Student: The target is vitelline membrane outer layer protein 1 homolog, from Hyloidea: MLPVLLLLGTLQNLVVAETIISVPNGAPWGDWGPMETCDEDTIIQGFQLKVEKPRGRLIDDTALNGIALYCTKNSSWEVVKIIKSAEGPFGTWRPVIWCHSGFLKNFTLRVEFKVRGDNTAANNIKFTCSDGSVVEGNGLSWGTYGPWSYDCNKGLRGIQTKVQGRRGAFRDEVGLTDVKFMCR

The starting binder is a nanobody: QVQLQESGGGLVQAGGSLRLSCAASGRTLSDGASGWFRQAPGKEREFVAAVFPEFDYSYNADSVKGRFTISRDNAKNTVSLQMNSLKPEDTAVYYCAAGSRNYFRLADADYWGQGTQVTVSS

The predicted pose of the binder on its target:
């Protein structure tokens, strides 16, 4: 009797472990930062990108360096917390982008693989909002979008970014190489 | 030891203006979020406004949007609240608070001032 109940509890726990969404086209190098989360009584209705601008013809010094999420109270626009994971040292935070209504529920990532591989980075991101609209980041136009992630039906709750740091004295940092999100 | 000290409170007629200031010592305010909460008699302490310097972002509660403006002075290590078009319902004790780099919430503010009384007469 008890062993059968424990097996059912174990199966339910395995199903709950599917609370992270990801995409297959993130770059394989870099190190994951910590998972950062909003509070349980908040939702995520906007995002912000840290972007390293192009410097003339040097395409290998352009990349996203960070993603921040805006935690708001219960379908309102009151910002309680701004969360981010690991970030690169370059670029500036561009203006926040909001869903028209609702909350962020999935994403797709724009990634470029450059000639030497050590310049490969995520360059932009799109999200679907719970109202069905799509919001695109104010990042860079290099590379291509991959497949959309699965949905977080109740929206996003957390973020974890992968960032490639400096590999040598004269190598530029690649910046953000991948991202995943925790569902609410 | 971090200390926050408010000034600029007082009595003002409805429609008038006040400027609150909060001076910090023991910590640089640009290292994290800072802002204002208020507590009216018999009510819970509520959010008024915050600034997040790292993200170049500020936010006002709906009840004060268009009337209150939060600002910072890095040279003086202060955060200020310009309060215009004051109403009797703005009467409260106003508290300066400071939080972490990316977080500003009542339950988790790391540092608090002593409070300054604002009274708006009709």
């Amino acid at each position: 009797m008890l062993p059968v109940l424990l097996l059912l509890g174990t199966l339910q726990n395995l199903v709950v472990a599917e609370t992270i969404i990801s995409v297959p086209n993130g770059a394989p190098w870099g190190d994951w930062g910590p998972m950062e989360t909003c509070d349980e009584d908040t939702i995520i209705q906007g995002f912000q990108l840290k972007v390293e601008k192009p410097r003339g013809r040097l395409i290998d010094d352009t990349a996203l360096n960070g993603i921040a999420l805006y935690c708001t109270k219960n379908s309102s626009w009151e910002v309680v917390k701004i969360i981010k994971s690991a970030e690169g040292p370059f670029g500036t935070w561009r203006p926040v982008i909001w869903c028209h209504s609702g909350f962020l529920k999935n994403f797709t990532l724009r990634v470029e693989f450059k000639v030497r591989g050590d310049n490969t980075a995520a360059n932009n991101i799109k999200f679907t909002c719970s109202d069905g609209s799509v919001v695109e980041g104010n990042g860079l136009s290099w590379g291509t979008y991959g497949p959309w992630s699965y949905d977080c039906n109740k929206g996003l709750r957390g973020i974890q970014t992968k960032v490639q740091g400096r590999r040598g004295a004269f190598r530029d940092e690649v910046g953000l190489t991948d991202v995943k999100f925790m569902c609410r | 030891q971090v200390q926050l000290q408010e000034s600029g409170g007082g009595l003002v007629q409805a429609g008038g203006s006040l400027r609150l200031s909060c001076a910090a010592s023991g910590r640089t305010l640009s290292d994290g979020a800072s802002g204002w909460f208020r507590q009216a008699p018999g009510k819970e302490r509520e959010f008024v406004a915050a600034v997040f310097p790292e993200f170049d972002y500020s936010y006002n509660a709906d009840s004060v949007k268009g009337r209150f403006t939060i600002s910072r002075d890095n040279a003086k290590n202060t955060v200020s609240l310009q309060m215009n078009s004051l109403k009797p319902e703005d009467t409260a004790v106003y508290y300066c608070a400071a939080g972490s780099r990316n977080y500003f919430r009542l339950a988790d503010a790391d540092y608090w001032g002593q409070g300054t009384q604002v009274t708006v007469s009709s």

How does it sit?

Tutor: Every structure and outcome here is a computed estimate that only experiments could confirm. Numbering runs sequentially along each chain, without an antibody scheme. In the binder's CDR2 loop, Phe52, Phe55, Tyr57 and Tyr59 rest on a largely hydrophobic surface, while Glu54 forms a salt bridge with target Lys84. In CDR3, Asn102 and Phe104 make backbone hydrogen bonds with the target strand running from Val80 to Ile82, and Arg105 reaches target Asp39 and Asp41.

Student: What does F55Y/Y59W do?

Tutor: Binder Phe55 lies against target Ala68, Ile82, Lys84 and Trp93 and hydrogen-bonds to Gln48 through its backbone. Tyr59 touches target Trp77 and Glu78, bonding to the latter's backbone. This design comes out far behind in the prediction, with no reliable binding pose. The added hydroxyl or the larger ring may fit poorly, but the pair cannot tell us which.

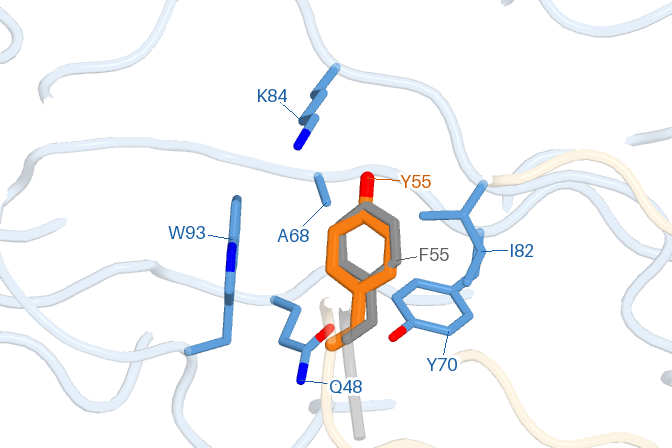
F55Y is shown among target Gln48, Ala68, Ile82 and Trp93, with the old side chain gray, the new one orange and target residues blue. In every panel, a dashed line is a polar contact in that particular model; some don't hold up in repeat predictions, and the text doesn't count them.

Student: And F52P, where the binder's ring leans on target Ile82?

Tutor: The prediction puts it far behind, and its placement is uncertain. Proline removes the aromatic ring and constrains the backbone, either of which could unsettle CDR2.

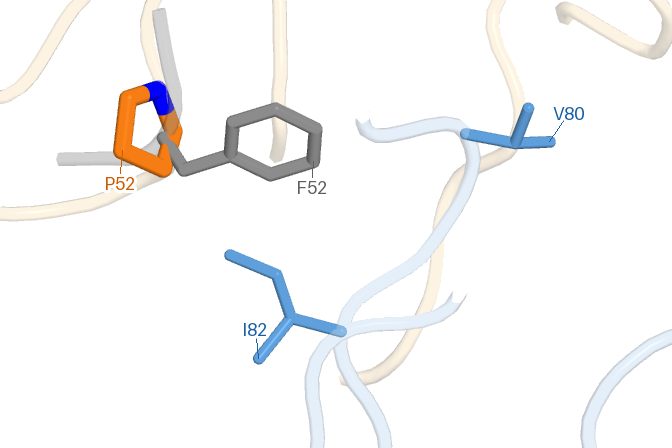
F52P is overlaid on the earlier pose, beside target Val80 and Ile82.

Student: How about F52Y/Y103F?

Tutor: Besides Phe52, this changes binder Tyr103, which touches target Lys81 and Asp39 and hydrogen-bonds to that aspartate. It also lands far behind, without a trustworthy pose. One ring gains a hydroxyl as the other loses one, and their effects cannot be separated.

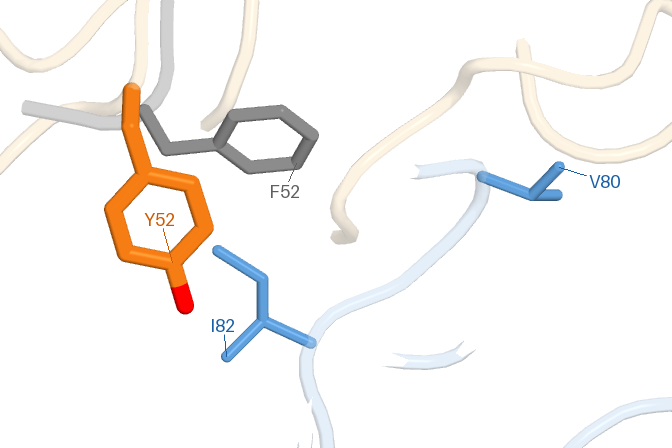
F52Y is superimposed on the earlier pose, near target Val80 and Ile82.

Student: What about Y57F/R105T?

Tutor: Binder Tyr57 nestles against target Tyr70, Val79, Val96 and Trp98. Arg105 forms salt bridges with Asp39 and Asp41 and touches Val80. The design comes out about level, so the starting design remains the incumbent. Phe57 keeps the same neighbors, suggesting the hydroxyl is dispensable. Thr105 only grazes Val80, and both the salt bridges and Phe104's backbone bond disappear. The contacts don't explain why those losses cost so little.

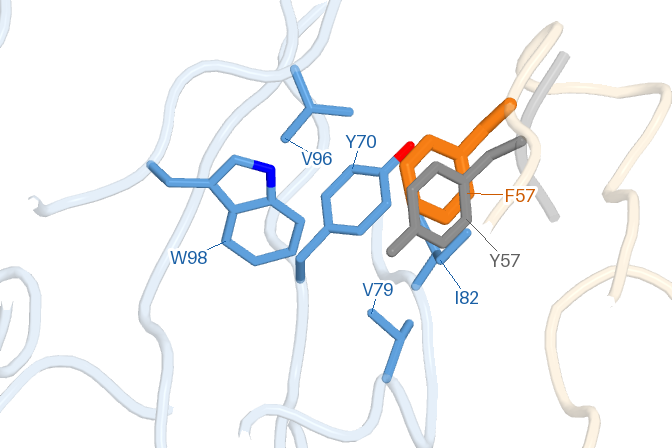
Y57F is shown with target Tyr70, Val79, Val96 and Trp98.

Student: Suppose that same Tyr57 changes alone, as Y57L?

Tutor: That falls far behind in the prediction, with no dependable pose. Leucine is hydrophobic too, but probably cannot cover this patch as a broad, flat ring does.

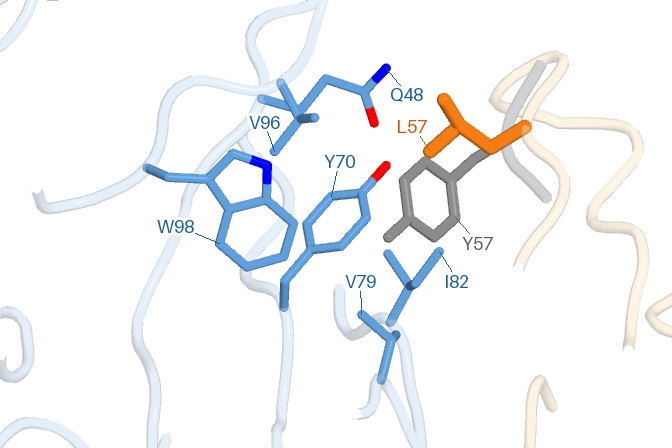
Y57L is laid onto the earlier pose, among target Tyr70, Val79, Val96 and Trp98.

Student: What happens with S34M/P53F?

Tutor: Neither binder Ser34, in CDR1, nor Pro53, in CDR2, has a lasting contact with the target. The design comes out far ahead in the prediction and becomes the incumbent. The new side chains make no lasting contact either. However, binder framework residue Phe47 now meets target Glu78 and Phe52 reaches Val79, while Phe55 loses its backbone bond to Gln48. The effect may be indirect, through how the loops are supported, and neither mutation can take the credit alone.

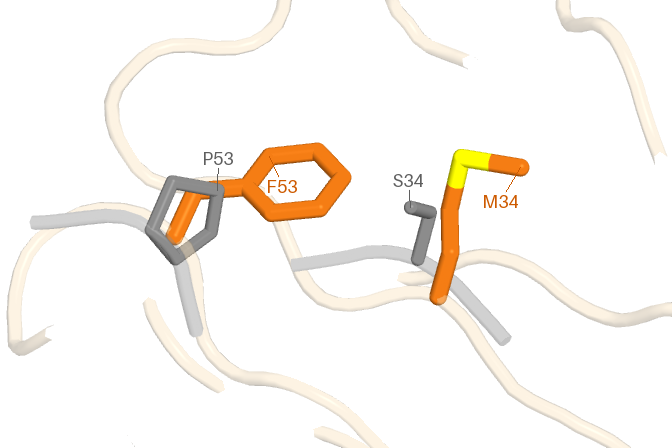
S34M and P53F are shown, with no target residue near enough to draw.

Student: Building on that, what does F52Y/R105K give?

Tutor: Binder Phe52 now touches target Val79 and Ile82, and Arg105 still pairs with the aspartates. The result is far behind the incumbent, with no convincing pose. Lysine keeps the charge but lacks arginine's forked tip, while tyrosine brings a polar group to a greasy spot. Either could be responsible.

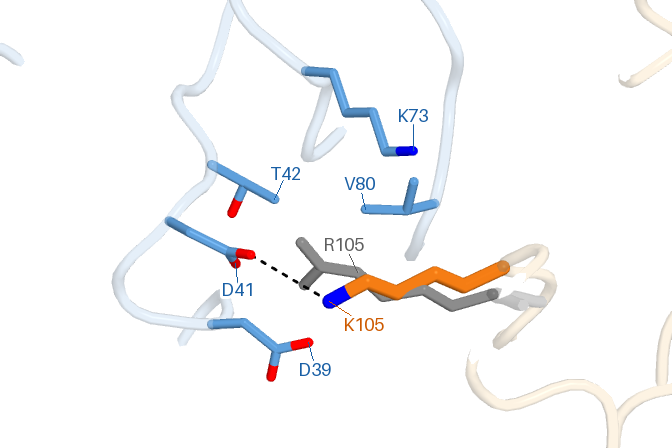
R105K is shown near target Asp39, Asp41 and Val80.

Student: And Y59S/F104W?

Tutor: Binder Tyr59 rests on target Trp77 and Glu78, and Phe104 bonds backbone to backbone with Val80. This one comes out behind, though less drastically. Trp104 preserves the backbone bond, while Ser59 shifts to Val79, touching it and hydrogen-bonding to its backbone. Losing the ring's coverage may be the cost, although the bulkier tryptophan could contribute.

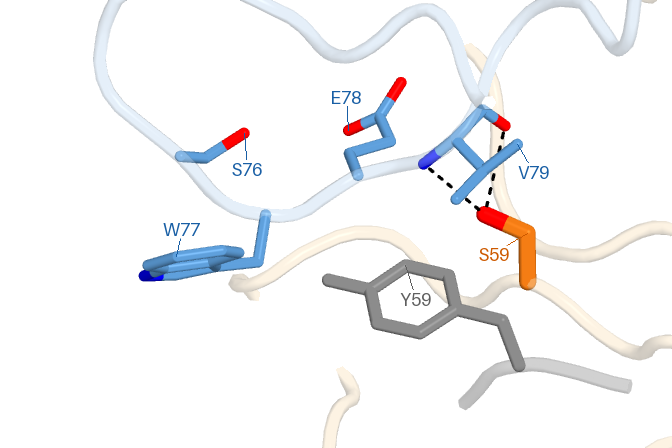
Y59S appears beside target Trp77, Glu78 and Val79.

Student: How does F55A/R101Q fare?

Tutor: Binder Phe55 sits against target Gln48, Ala68, Ile82, Lys84 and Trp93, whereas Arg101, in CDR3, just brushes Lys81 and Ile82. The prediction leaves the pair far behind, with no reliable placement. Stripping away the well-surrounded ring seems the likelier cause, but it isn't isolated.

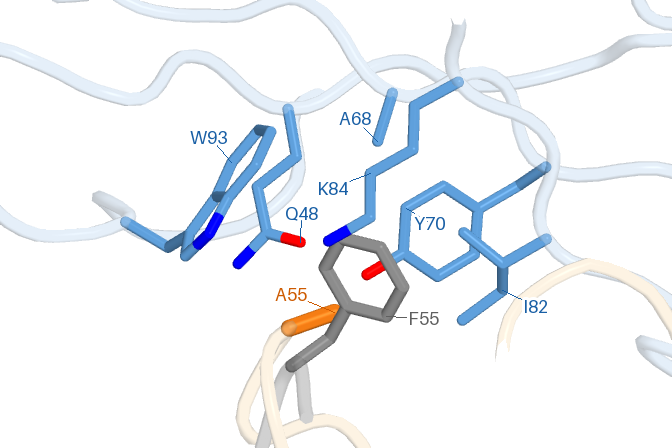
F55A is shown amid target Gln48, Ala68, Ile82, Lys84 and Trp93.

Student: What of R101Y/R105K, changing both the lightly touching arginine and the one paired with the target's aspartates?

Tutor: It comes out far behind, and no pose can be trusted. Both designs containing Lys105 do poorly, which casts suspicion on it, but each carries a second mutation.

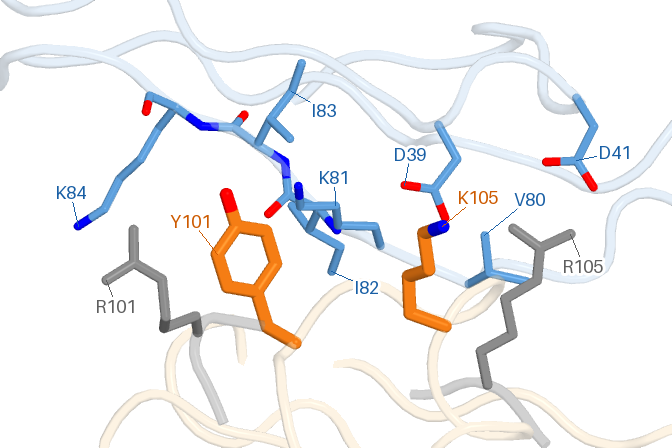
R105K and R101Y are overlaid on the earlier pose, near target Asp39, Asp41, Lys81 and Ile82.

Student: And Y103S/A107S?

Tutor: Binder Tyr103 hydrogen-bonds to target Asp39 and lies against it and Lys81. Ala107, also in CDR3, has no persistent target contact. In the prediction this comes out ahead and takes over as the incumbent. Ser103 only skims Val80 and Lys81, and Ser107 stays clear of the target, so the contacts don't explain the gain. A smaller residue might let CDR3 settle more easily along the strand, though either serine could be responsible.

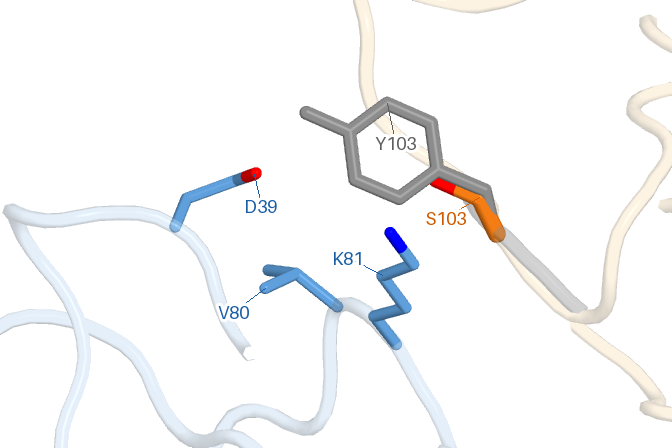
Y103S is shown with target Asp39, Val80 and Lys81.

Student: What does N102W/R105V do to that design?

Tutor: Binder Asn102 touches target Ile82 and shares a backbone hydrogen bond with it, while Arg105 holds its salt bridges. The design drops far behind and lacks a credible pose. Tryptophan may crowd the strand pairing, and valine cannot pair with the aspartates, so both are suspects.

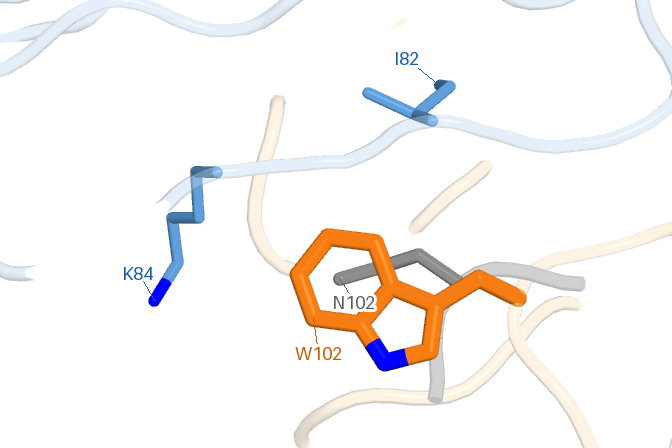
N102W is shown beside target Ile82 and Lys84.

Student: How about F55Q/Y57W?

Tutor: Binder Phe55 covers target Gln48, Ala68, Ile82 and Trp93, and Tyr57 covers Tyr70, Val79, Val96 and Trp98. The prediction places this far behind. Gln55 keeps only Gln48 and Ile82. Trp57 retains its predecessor's neighbors, but binder Tyr59 loses target Trp77. Glutamine probably suits the hydrophobic patch poorly, and the larger ring at 57 may also nudge the loop.

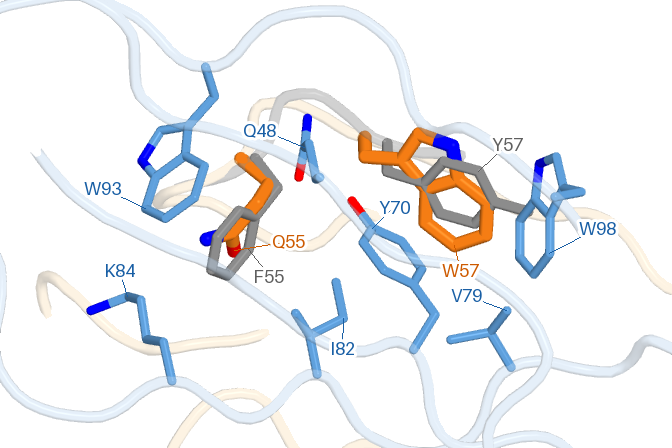
F55Q and Y57W are shown among target Gln48, Tyr70, Ile82, Trp93 and Trp98.

Student: And F52L alone, where the ring spans target Val79 and Ile82?

Tutor: Far behind the incumbent is where it comes out. Leu52 reaches only Ile82. Binder Tyr59 and Phe104 move onto Val79, with other small shifts, but Tyr59 loses Trp77 and Asn102 no longer lies against Ile82. The interface seems to rearrange around a gap that phenylalanine fills better.

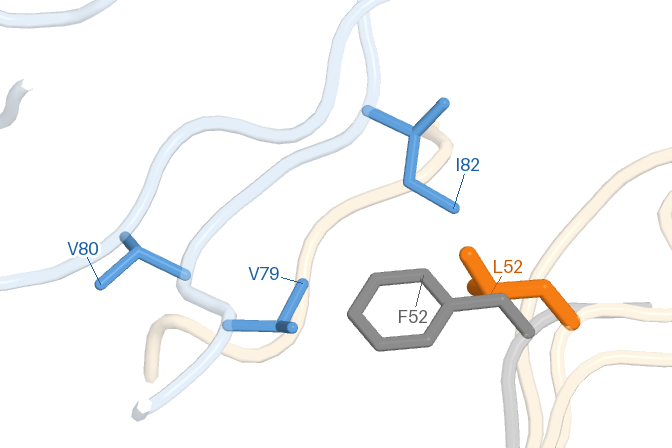
F52L appears with target Val79, Val80 and Ile82.

Student: What about R105I, at the residue touching target Asp39, Asp41 and Val80?

Tutor: It comes out far behind, with its placement unresolved. Here the change at 105 is isolated, and a hydrophobic side chain plausibly suits the acidic neighbors poorly. Still, the earlier Thr105 design stays level without salt bridges, so lost charge may not be the whole explanation.

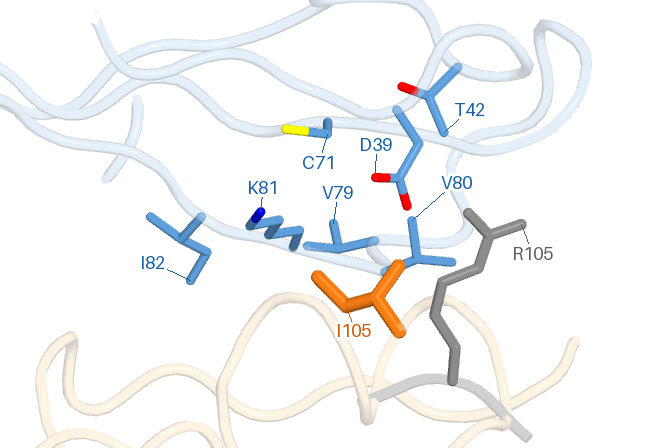
R105I is superimposed on the earlier pose, near target Asp39, Thr42 and Val80.

Student: And F52A/R105H, changing both the ring on target Val79 and Ile82 and that salt-bridging arginine?

Tutor: This too trails far behind in the prediction, without a dependable pose. Alanine likely leaves a hole, and histidine is shorter than arginine and mostly uncharged. Their shares are unknown.

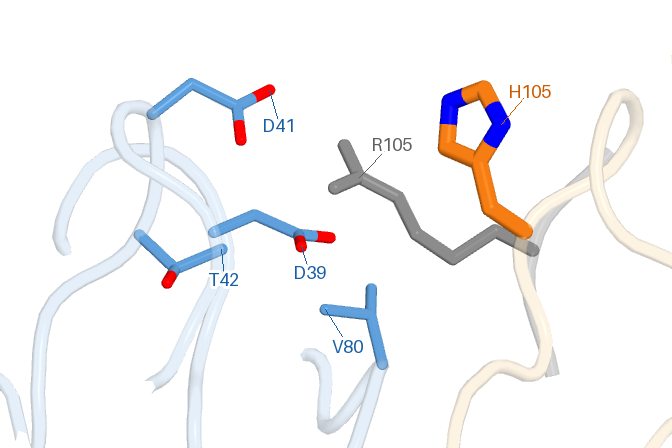
R105H is laid onto the earlier pose, beside target Asp39, Asp41 and Val80.

Student: What does Y59H do?

Tutor: In the incumbent, binder Tyr59 touches target Trp77 and Glu78 and hydrogen-bonds to Glu78's backbone. The mutation comes out ahead in the prediction and is kept. His59 lies against Glu78 and Val79 and bonds to Val79's backbone instead. The earlier Ser59 design makes that bond too yet falls behind, so the advantage may lie in combining it with a compact ring.

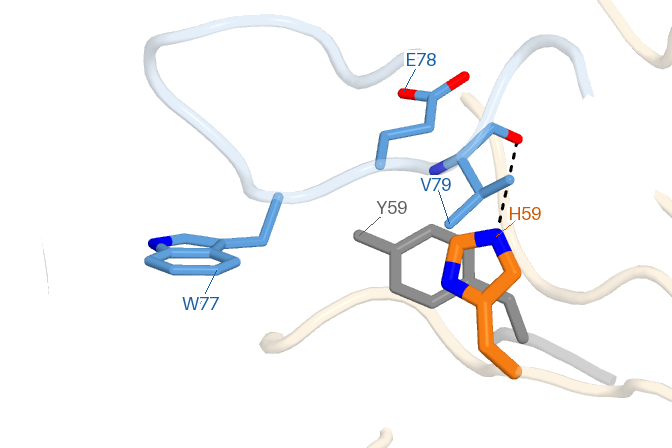
Y59H is shown beside target Trp77, Glu78 and Val79.

Student: Which design is best overall?

Tutor: That one, carrying S34M/P53F/Y59H/Y103S/A107S. It comes out far ahead of the start, with a confidently predicted interface. Its sequence is: QVQLQESGGGLVQAGGSLRLSCAASGRTLSDGAMGWFRQAPGKEREFVAAVFFEFDYSHNADSVKGRFTISRDNAKNTVSLQMNSLKPEDTAVYYCAAGSRNSFRLSDADYWGQGTQVTVSS

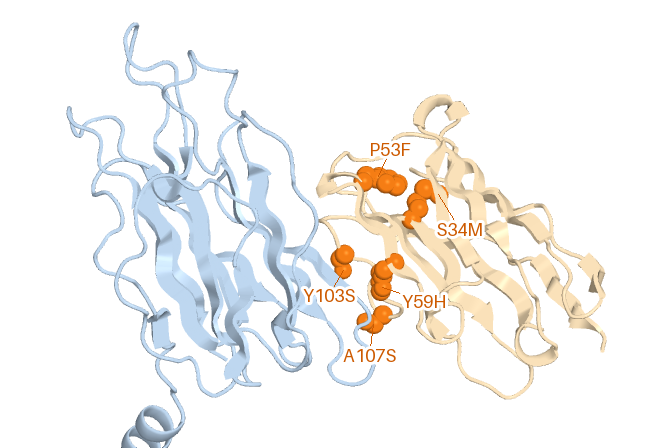
The whole final complex shows the target in pale blue and the binder in pale orange, with side chains that differ from the start as orange spheres.

Student: So what does this target want from a binder?

Tutor: The predictions favor aromatic rings in CDR2: Phe52 on target Val79 and Ile82, Phe55 on Ala68, Ile82 and Trp93, and tyrosine or perhaps phenylalanine at 57 on Tyr70, Val79, Val96 and Trp98. At 59 they favor histidine, bonded to Val79's backbone.

In CDR3, they favor Asn102 and Phe104 pairing with the target strand's backbone, with a small serine between them, which in the final design bonds to Val80's backbone. Arginine is the best-supported choice at 105, facing Asp39 and Asp41. Away from direct contact, Met34 with Phe53 is favored as a pair, as is Ser107 with Ser103.

The clearest things to avoid are leucine or proline at 52, leucine at 57 and isoleucine at 105. Replacing Phe55 also looks risky, though that evidence comes only from paired mutations.